# Tuning an antibody Fv against a bacterial XRE regulator

The target was a bacterial DNA-binding transcriptional regulator of the XRE family, or possibly one domain of it: MAVSYNKLWKLLIDRNMNKTQLCEKAKISTNAMARLGRNEDVRVEVLTKICVELGCTMDEIMEIIPNQ

The starting binder was an antibody Fv, made of a VH and a VL chain: VH: EVQLQQSGPELVKPGASVKMSCKASGYSLYKSVLHWVKQKPGQGLEWIGYILIFIDQAKYNEKFKGKATLTSDKSSSTAYMELSSLTSEDSAVYYCARGSEMEYWGQGTLVTVSA VL: DIVMTQSPATLSVTPGDRVSLSCRASQSIGNSVHWYRQKSHESPRLLIKYATKLESGIPSRFSGSGSGSDFTLSINSVEPEDVGVYYCQNHYDTPWTFGSGTKLEIK

Every structure and binding effect described here was computed, and none was measured. Residues are numbered sequentially along each chain, not by an antibody numbering scheme.

The site had two parts. VH covered the target's helix from Thr48 to Leu54, the loop from Gly55 to Thr57, and Met58 and Glu60 in the following helix. VL faced a more polar patch around the target's Asp14, Arg15 and Asn16, with Lys25 nearby. Each mutant was made from the best design so far, called the parent, and compared with it.

## 1. VH S32T/V33D

Both mutations fell in CDR-H1, where Ser32 had grazed the target's Thr57 and Val33 had rested against its Gly55 and Cys56. The predicted effect on binding was strongly unfavorable, and the parent was kept.

The mutant could not be placed reliably on the target. Burying a charged aspartate where valine had covered the loop would plausibly be costly, although the threonine may have contributed too.

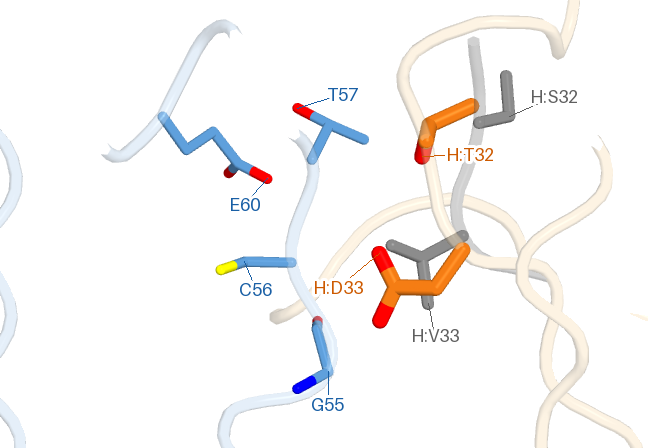
VH S32T/V33D laid onto the parent's pose, with old side chains in gray, new ones in orange and the target's Gly55, Cys56, Thr57 and Glu60 in blue. Throughout, dashed lines are the polar contacts of just the one model drawn; the description keeps to bonds found in a majority of the models.

## 2. VH F54I / VL Y50K

VH Phe54, in CDR-H2, had leaned on the target's Met58. VL Tyr50, in CDR-L2, had lain against the target's Asp14 and hydrogen-bonded to Arg15. The mutant was predicted to lose a great deal of affinity and was dropped.

No trustworthy complex emerged. A lysine beside Arg15 would bring positive charges together, and isoleucine offers less reach than phenylalanine, so either mutation could have been responsible.

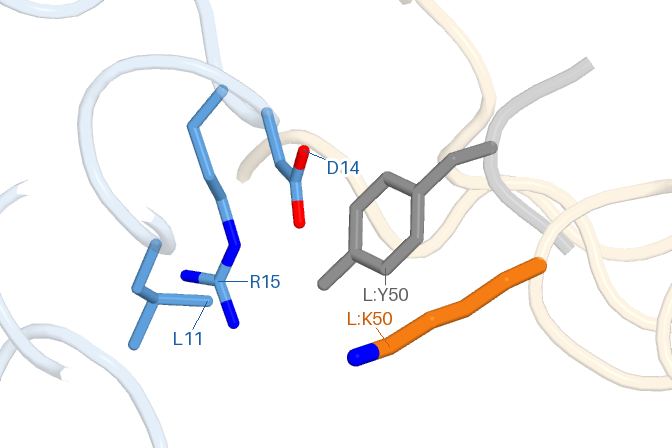
VL Y50K with the target's Leu11, Asp14 and Arg15.

## 3. VH K59Y/S100V

Lys59, in CDR-H2, had formed a salt bridge with the target's Glu53. Ser100, in CDR-H3, had hydrogen-bonded to the target's Glu60 and Gly55 backbone. In the predictions, this mutant performed far worse than the parent, which stayed.

Its binding mode was uncertain. Tyrosine lacks lysine's charge and valine lacks serine's hydroxyl, so lost polar contacts were a likely cause, though the two mutations could not be separated.

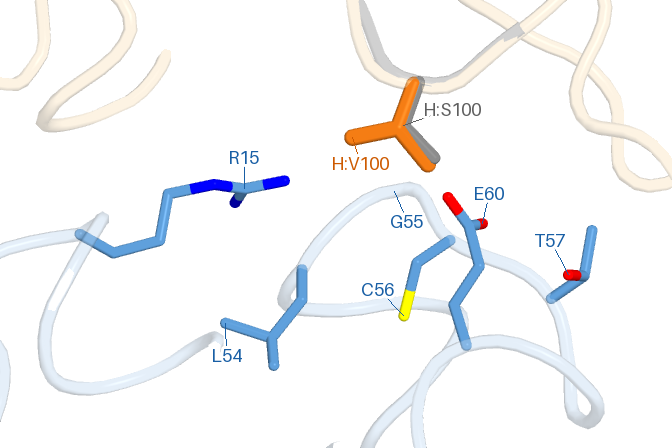
VH S100V laid onto the parent's pose, near the target's Arg15, Gly55, Cys56 and Glu60.

## 4. VL H91F

His91, in CDR-L3, had both pressed against the target's Arg15 and hydrogen-bonded to it. The mutant's predicted affinity sank below the parent's, so histidine stayed.

Phe91 still touched Arg15, but the hydrogen bond was gone, as was the one from VL Tyr50 to the same arginine. A ring alone seemed insufficient here: histidine is more compact and has a nitrogen that can accept a hydrogen bond.

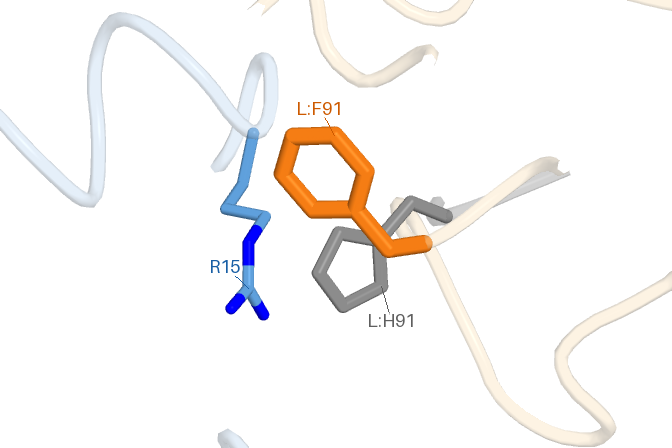
VL H91F beside the target's Arg15.

## 5. VH S32D

Ser32, in CDR-H1, had made only glancing contact with the target's Thr57. Compared with the parent, the computed binding outcome was a wash, and the mutation was not kept.

Asp32 brushed Thr57 just as lightly, suggesting a peripheral position with room for a charge. That tolerance hinted, without proving it, that V33D had caused the trouble in mutant 1.

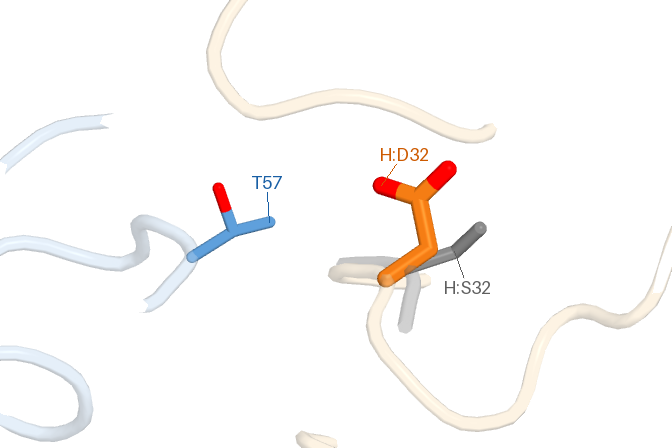
VH S32D beside the target's Thr57.

## 6. VH S100Y / VL Y92T

VH Ser100 had bonded to the target's Gly55 backbone and Glu60, while VL Tyr92, in CDR-L3, had lain across its Arg15 and Asn16. The modelled effect was unfavorable for binding, and the parent remained.

VH Tyr100 hydrogen-bonded to Arg15 and contacted Leu54 and Gly55, but gave up serine's bonds. VL Thr92 had no lasting contact. Elsewhere, CDR-H2 gained contacts with the target's Glu53, Gly55 and Thr57, while VH Val33 lost Cys56 and VL Tyr50 lost Asp14. The bulky new ring may have shifted the fit, though the threonine's share was unknown.

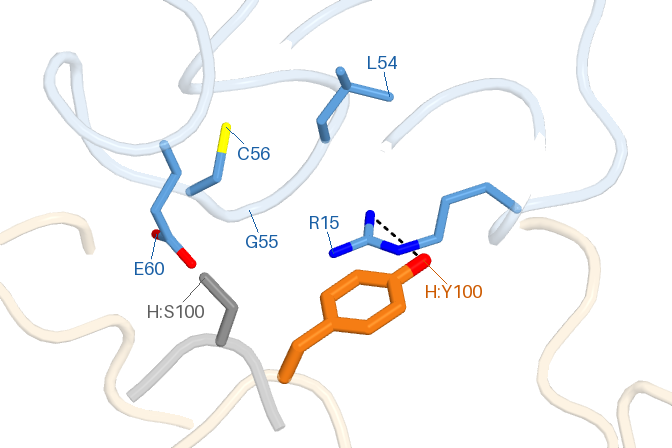
VH S100Y with the target's Arg15, Leu54, Gly55, Cys56 and Glu60.

## 7. VL D93T/W96Y

In CDR-L3, Asp93 had formed a salt bridge with the target's Lys25 while sitting near the like-charged Glu53. Trp96 had only skimmed the target's Arg15 and Leu54. The mutant was expected to keep about the parent's affinity and was not carried forward.

Thr93 barely reached Lys25, Tyr96 made only light contacts, and VH Tyr50 gained a hydrogen bond to the Glu53 backbone. Removing the aspartate took away both an attraction and a repulsion, which may have cancelled.

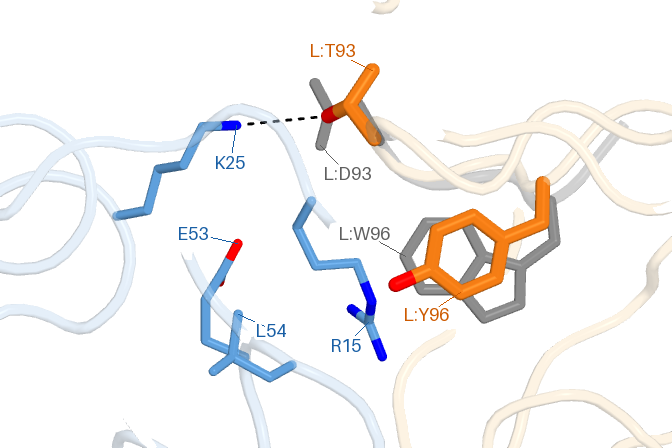
VL D93T/W96Y with the target's Arg15, Lys25, Glu53 and Leu54.

## 8. VH L52F

Leu52, in CDR-H2, had nestled against Cys51 and Val52 on the target's helix. Against the target, the mutant was predicted to perform far worse than the parent, and leucine stayed.

There was no dependable bound structure to inspect. Since phenylalanine is also hydrophobic, the likely problem was shape: a larger, rigid ring may not fit where leucine did.

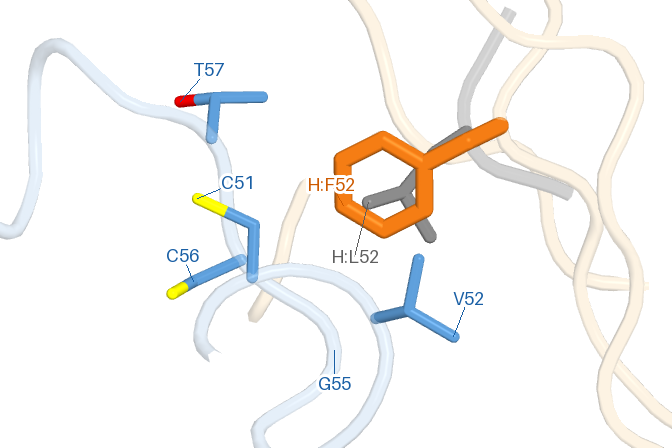
VH L52F with the target's Cys51, Val52, Gly55, Cys56 and Thr57.

## 9. VH L52I / VL S32L

VH Leu52 had contacted the target's Cys51 and Val52, and VL Ser32, in CDR-L1, had hydrogen-bonded to its Asp14 backbone. Predicted affinity fell far below the parent's, and both mutations were discarded.

The mutant's position on the target was unresolved. Isoleucine branches closer to the backbone than leucine and may have fitted the helix poorly, or the new leucine may have crowded Asp14. Both were possible.

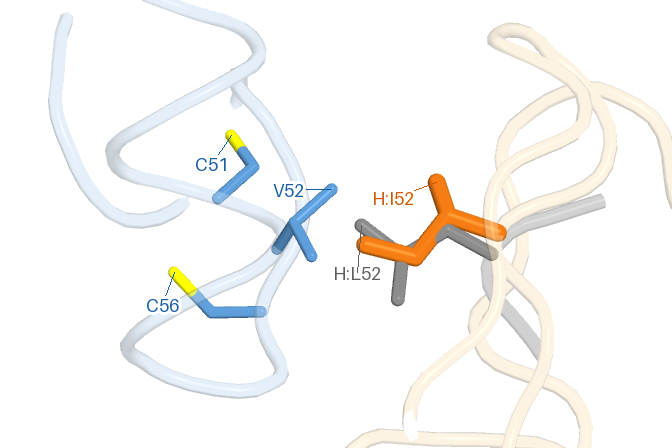
VH L52I with the target's Cys51, Val52 and Cys56.

## 10. VH A58T

Ala58, in CDR-H2, had made no consistent contact with the target. The predicted binding outcome was a draw with the parent, which was retained.

Thr58 did not engage the target either, which probably explained the result. A residue can sit in a binding loop without being part of the interface.

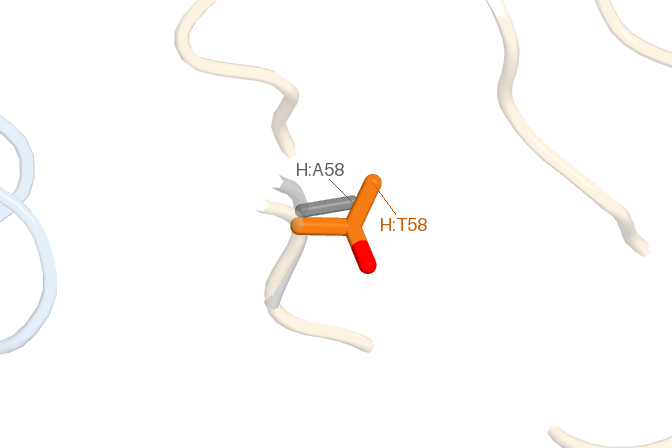
VH A58T, with no target residue close enough to be drawn.

## 11. VH S100T

Ser100, hydrogen-bonded to the target's Gly55 backbone and Glu60, was this time changed alone. The computed effect was neutral for binding, so serine stayed.

Thr100 preserved those bonds and added contact with the target's Cys56. Alongside the valine and tyrosine mutants, each of which carried a second mutation, this suggested that a small side chain with a hydroxyl suited the position.

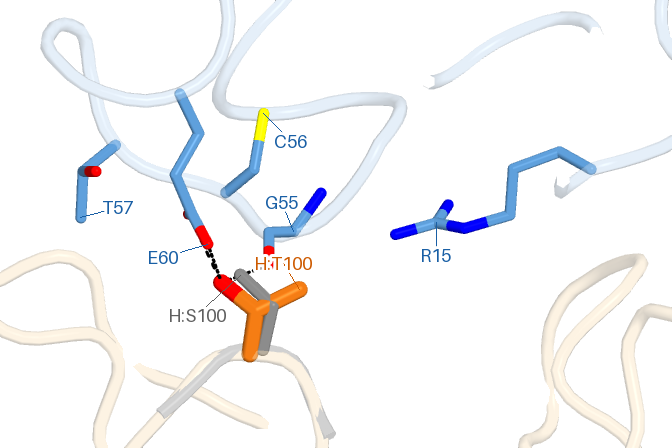
VH S100T with the target's Arg15, Gly55, Cys56, Thr57 and Glu60.

## 12. VL S32A/W96Y

Ser32 had hydrogen-bonded to the target's Asp14 backbone, and Trp96 had lightly touched its Arg15 and Leu54. The mutant was predicted to gain affinity and became the new parent.

Ala32 settled against Arg15 and made a backbone-to-backbone hydrogen bond with Asp14, while Tyr96 hydrogen-bonded to Arg15. A closer fit around the arginine was the likely benefit. W96Y had made no such bond in mutant 7, so the mutations may have cooperated, but neither was tested alone.

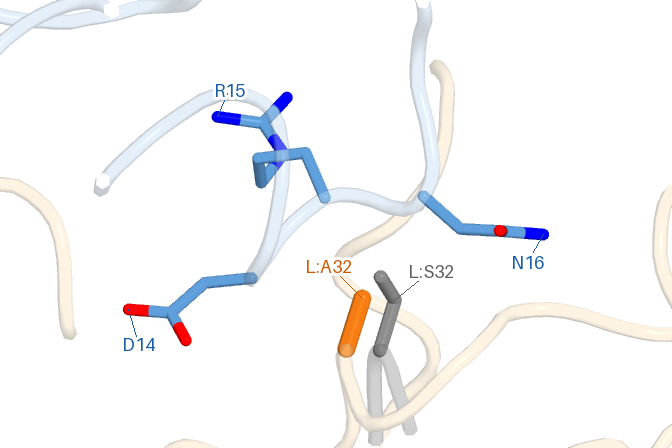
VL S32A with the target's Asp14, Arg15 and Asn16.

## 13. VH Q57A

Gln57, in CDR-H2, had rested on the target's Val52. In the modelling, this mutant performed better than the parent and replaced it.

Ala57 scarcely reached Val52, but VH Leu52 gained contact with the target's Gly55. Trimming a long polar side chain may have let the loop sit more snugly. However, VL Tyr96 lost its bond to Arg15, so the contacts explained the gain only in part.

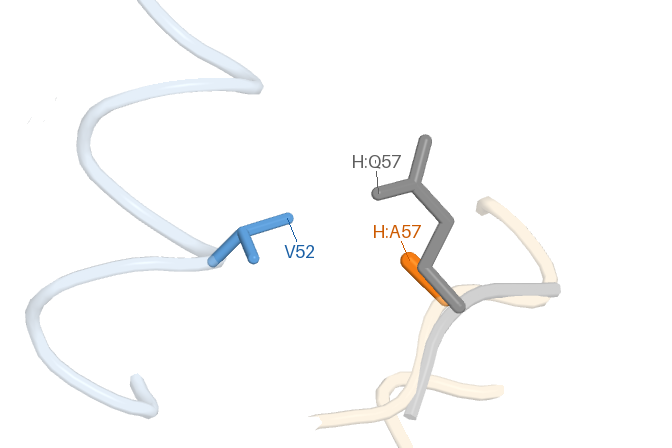
VH Q57A beside the target's Val52.

## 14. VH F54H / VL I29V

In this parent, VH Phe54 had lain against the target's Cys51 and Met58, while VL Ile29, in CDR-L1, had just brushed its Asn16. The mutant's computed affinity dropped below the parent's, and it was set aside.

VH His54 kept only a faint contact with Met58, and VL Val29 still grazed Asn16. VH Leu52 came away from Gly55 and VL Ala32 from Arg15, although VL Tyr96 regained its Arg15 bond. A smaller, polar ring probably suited the sulfur-containing patch less well, but I29V could not be ruled out.

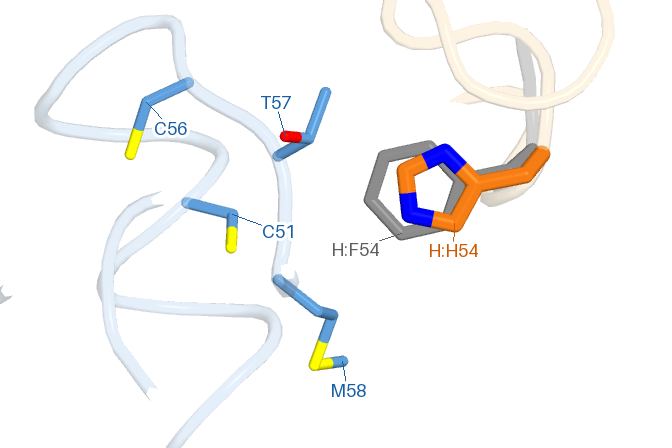
VH F54H with the target's Cys51, Cys56, Thr57 and Met58.

## 15. VL G30T/H91Y

Gly30, in CDR-L1, had barely met the target's Asn16, and His91 had held its Arg15 through packing and a hydrogen bond. Relative to the parent, the predicted binding outcome was a large loss, and neither mutation was kept.

No convincing bound arrangement was found. Tyrosine may have been too large to take histidine's place, in keeping with H91F. Replacing a flexible glycine with threonine could also have distorted CDR-L1.

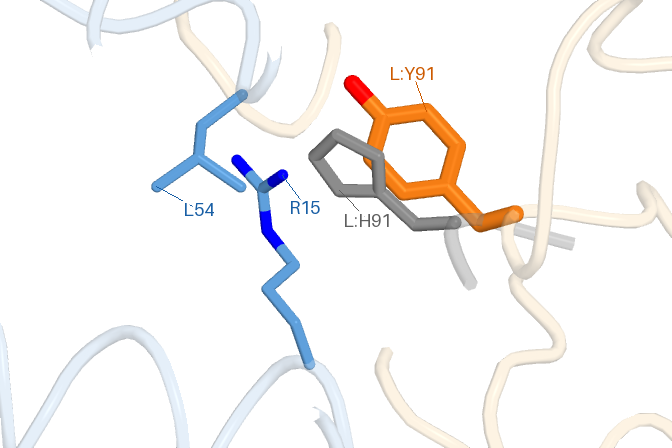
VL H91Y with the target's Arg15 and Leu54.

## 16. VL N31K/Y92S

Asn31, in CDR-L1, had skimmed the target's Asp14, and Tyr92 had leaned on its Asn16. The predicted effect was favorable for binding, and the mutant became the parent.

Ser92 hydrogen-bonded to the target's Arg15 backbone, and VL Tyr96 recovered its bond to that residue. Lys31 only grazed Asp14, which lost its salt bridge to VL Lys53. The bonds around Arg15 offered a plausible explanation, though the added positive charge near Asp14 may also have helped.

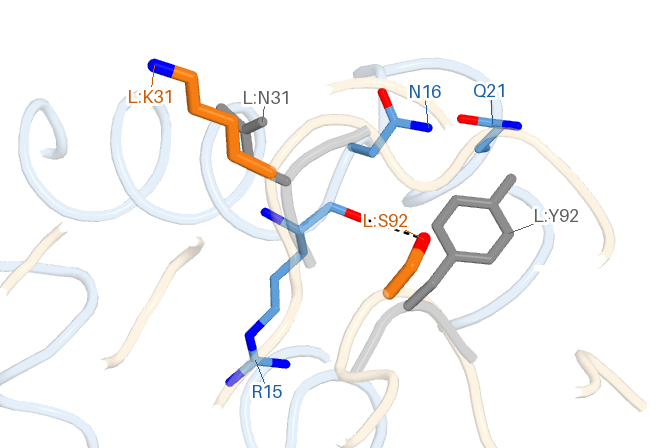
VL N31K/Y92S with the target's Arg15, Asn16 and Gln21.

## 17. VH L34I / VL D93T

VH Leu34, in CDR-H1, had made no stable target contact. VL Asp93 had still paired with the target's Lys25, close to its Glu53. The mutant was predicted to roughly match the parent's affinity, and the parent stayed.

VH Ile34 remained out of contact, VL Thr93 lightly touched the target's Met17 and Lys25, and VH Leu52 lost contact with Gly55. As in mutant 7, relief from repulsion may have offset the missing salt bridge.

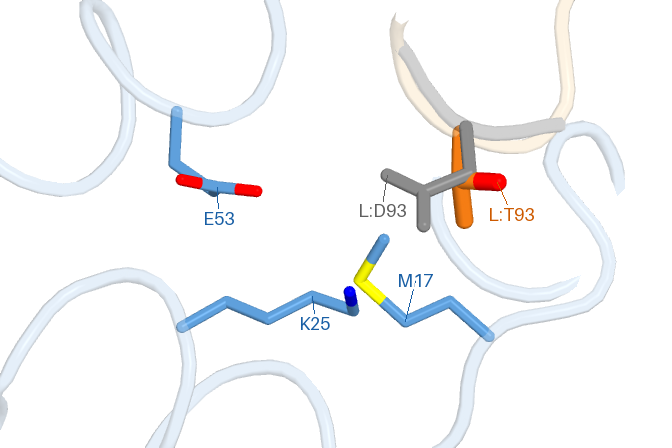
VL D93T with the target's Met17, Lys25 and Glu53.

## The final design

The best design was mutant 16, carrying VH Q57A and VL N31K/S32A/Y92S/W96Y. It was predicted to bind far better than the starting Fv, and its interface was modelled with confidence.

Its sequence was: VH: EVQLQQSGPELVKPGASVKMSCKASGYSLYKSVLHWVKQKPGQGLEWIGYILIFIDAAKYNEKFKGKATLTSDKSSSTAYMELSSLTSEDSAVYYCARGSEMEYWGQGTLVTVSA VL: DIVMTQSPATLSVTPGDRVSLSCRASQSIGKAVHWYRQKSHESPRLLIKYATKLESGIPSRFSGSGSGSDFTLSINSVEPEDVGVYYCQNHSDTPYTFGSGTKLEIK

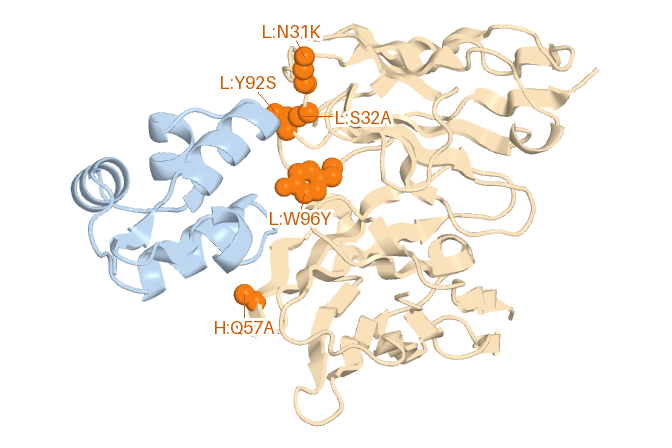
The final complex, with the target in pale blue, the binder in pale orange and the side chains that differ from the start as orange spheres.

## What this target wants from a binder

On the VH side, the predictions favored well-fitted hydrophobic residues: Val33 over the target's Gly55 and Cys56, Leu52 against Cys51, Val52 and Gly55, and Phe54 against Cys51, Thr57 and Met58. Alanine was preferred to glutamine at VH position 57. Polar contacts surrounded this patch, with serine or threonine at VH position 100 reaching Gly55 and Glu60, and VH Lys59 pairing with Glu53. VH Tyr50 bonded to the target's backbone and VH Ile55 covered Thr48, though neither was varied.

On the VL side, the predictions favored surrounding the target's Arg15 with hydrogen-bonding rings (Tyr50, His91 and Tyr96) and small residues (Ala32 and Ser92). The VL gains came in pairs, so the evidence supported those combinations more than any single mutation. VH positions 32 and 58 tolerated the single changes tried, and the salt bridge from VL Asp93 appeared dispensable.

The clearest things to avoid were phenylalanine at VH position 52 and at VL position 91. Paired mutations also cast doubt on a negative charge at VH position 33, a positive one at VL position 50, smaller replacements for VH Phe54, and extra bulk at VH position 100 or VL positions 32 and 91. Overall, the predictions favored keeping the hydrophobic contacts intact and trimming selected side chains around them and around Arg15.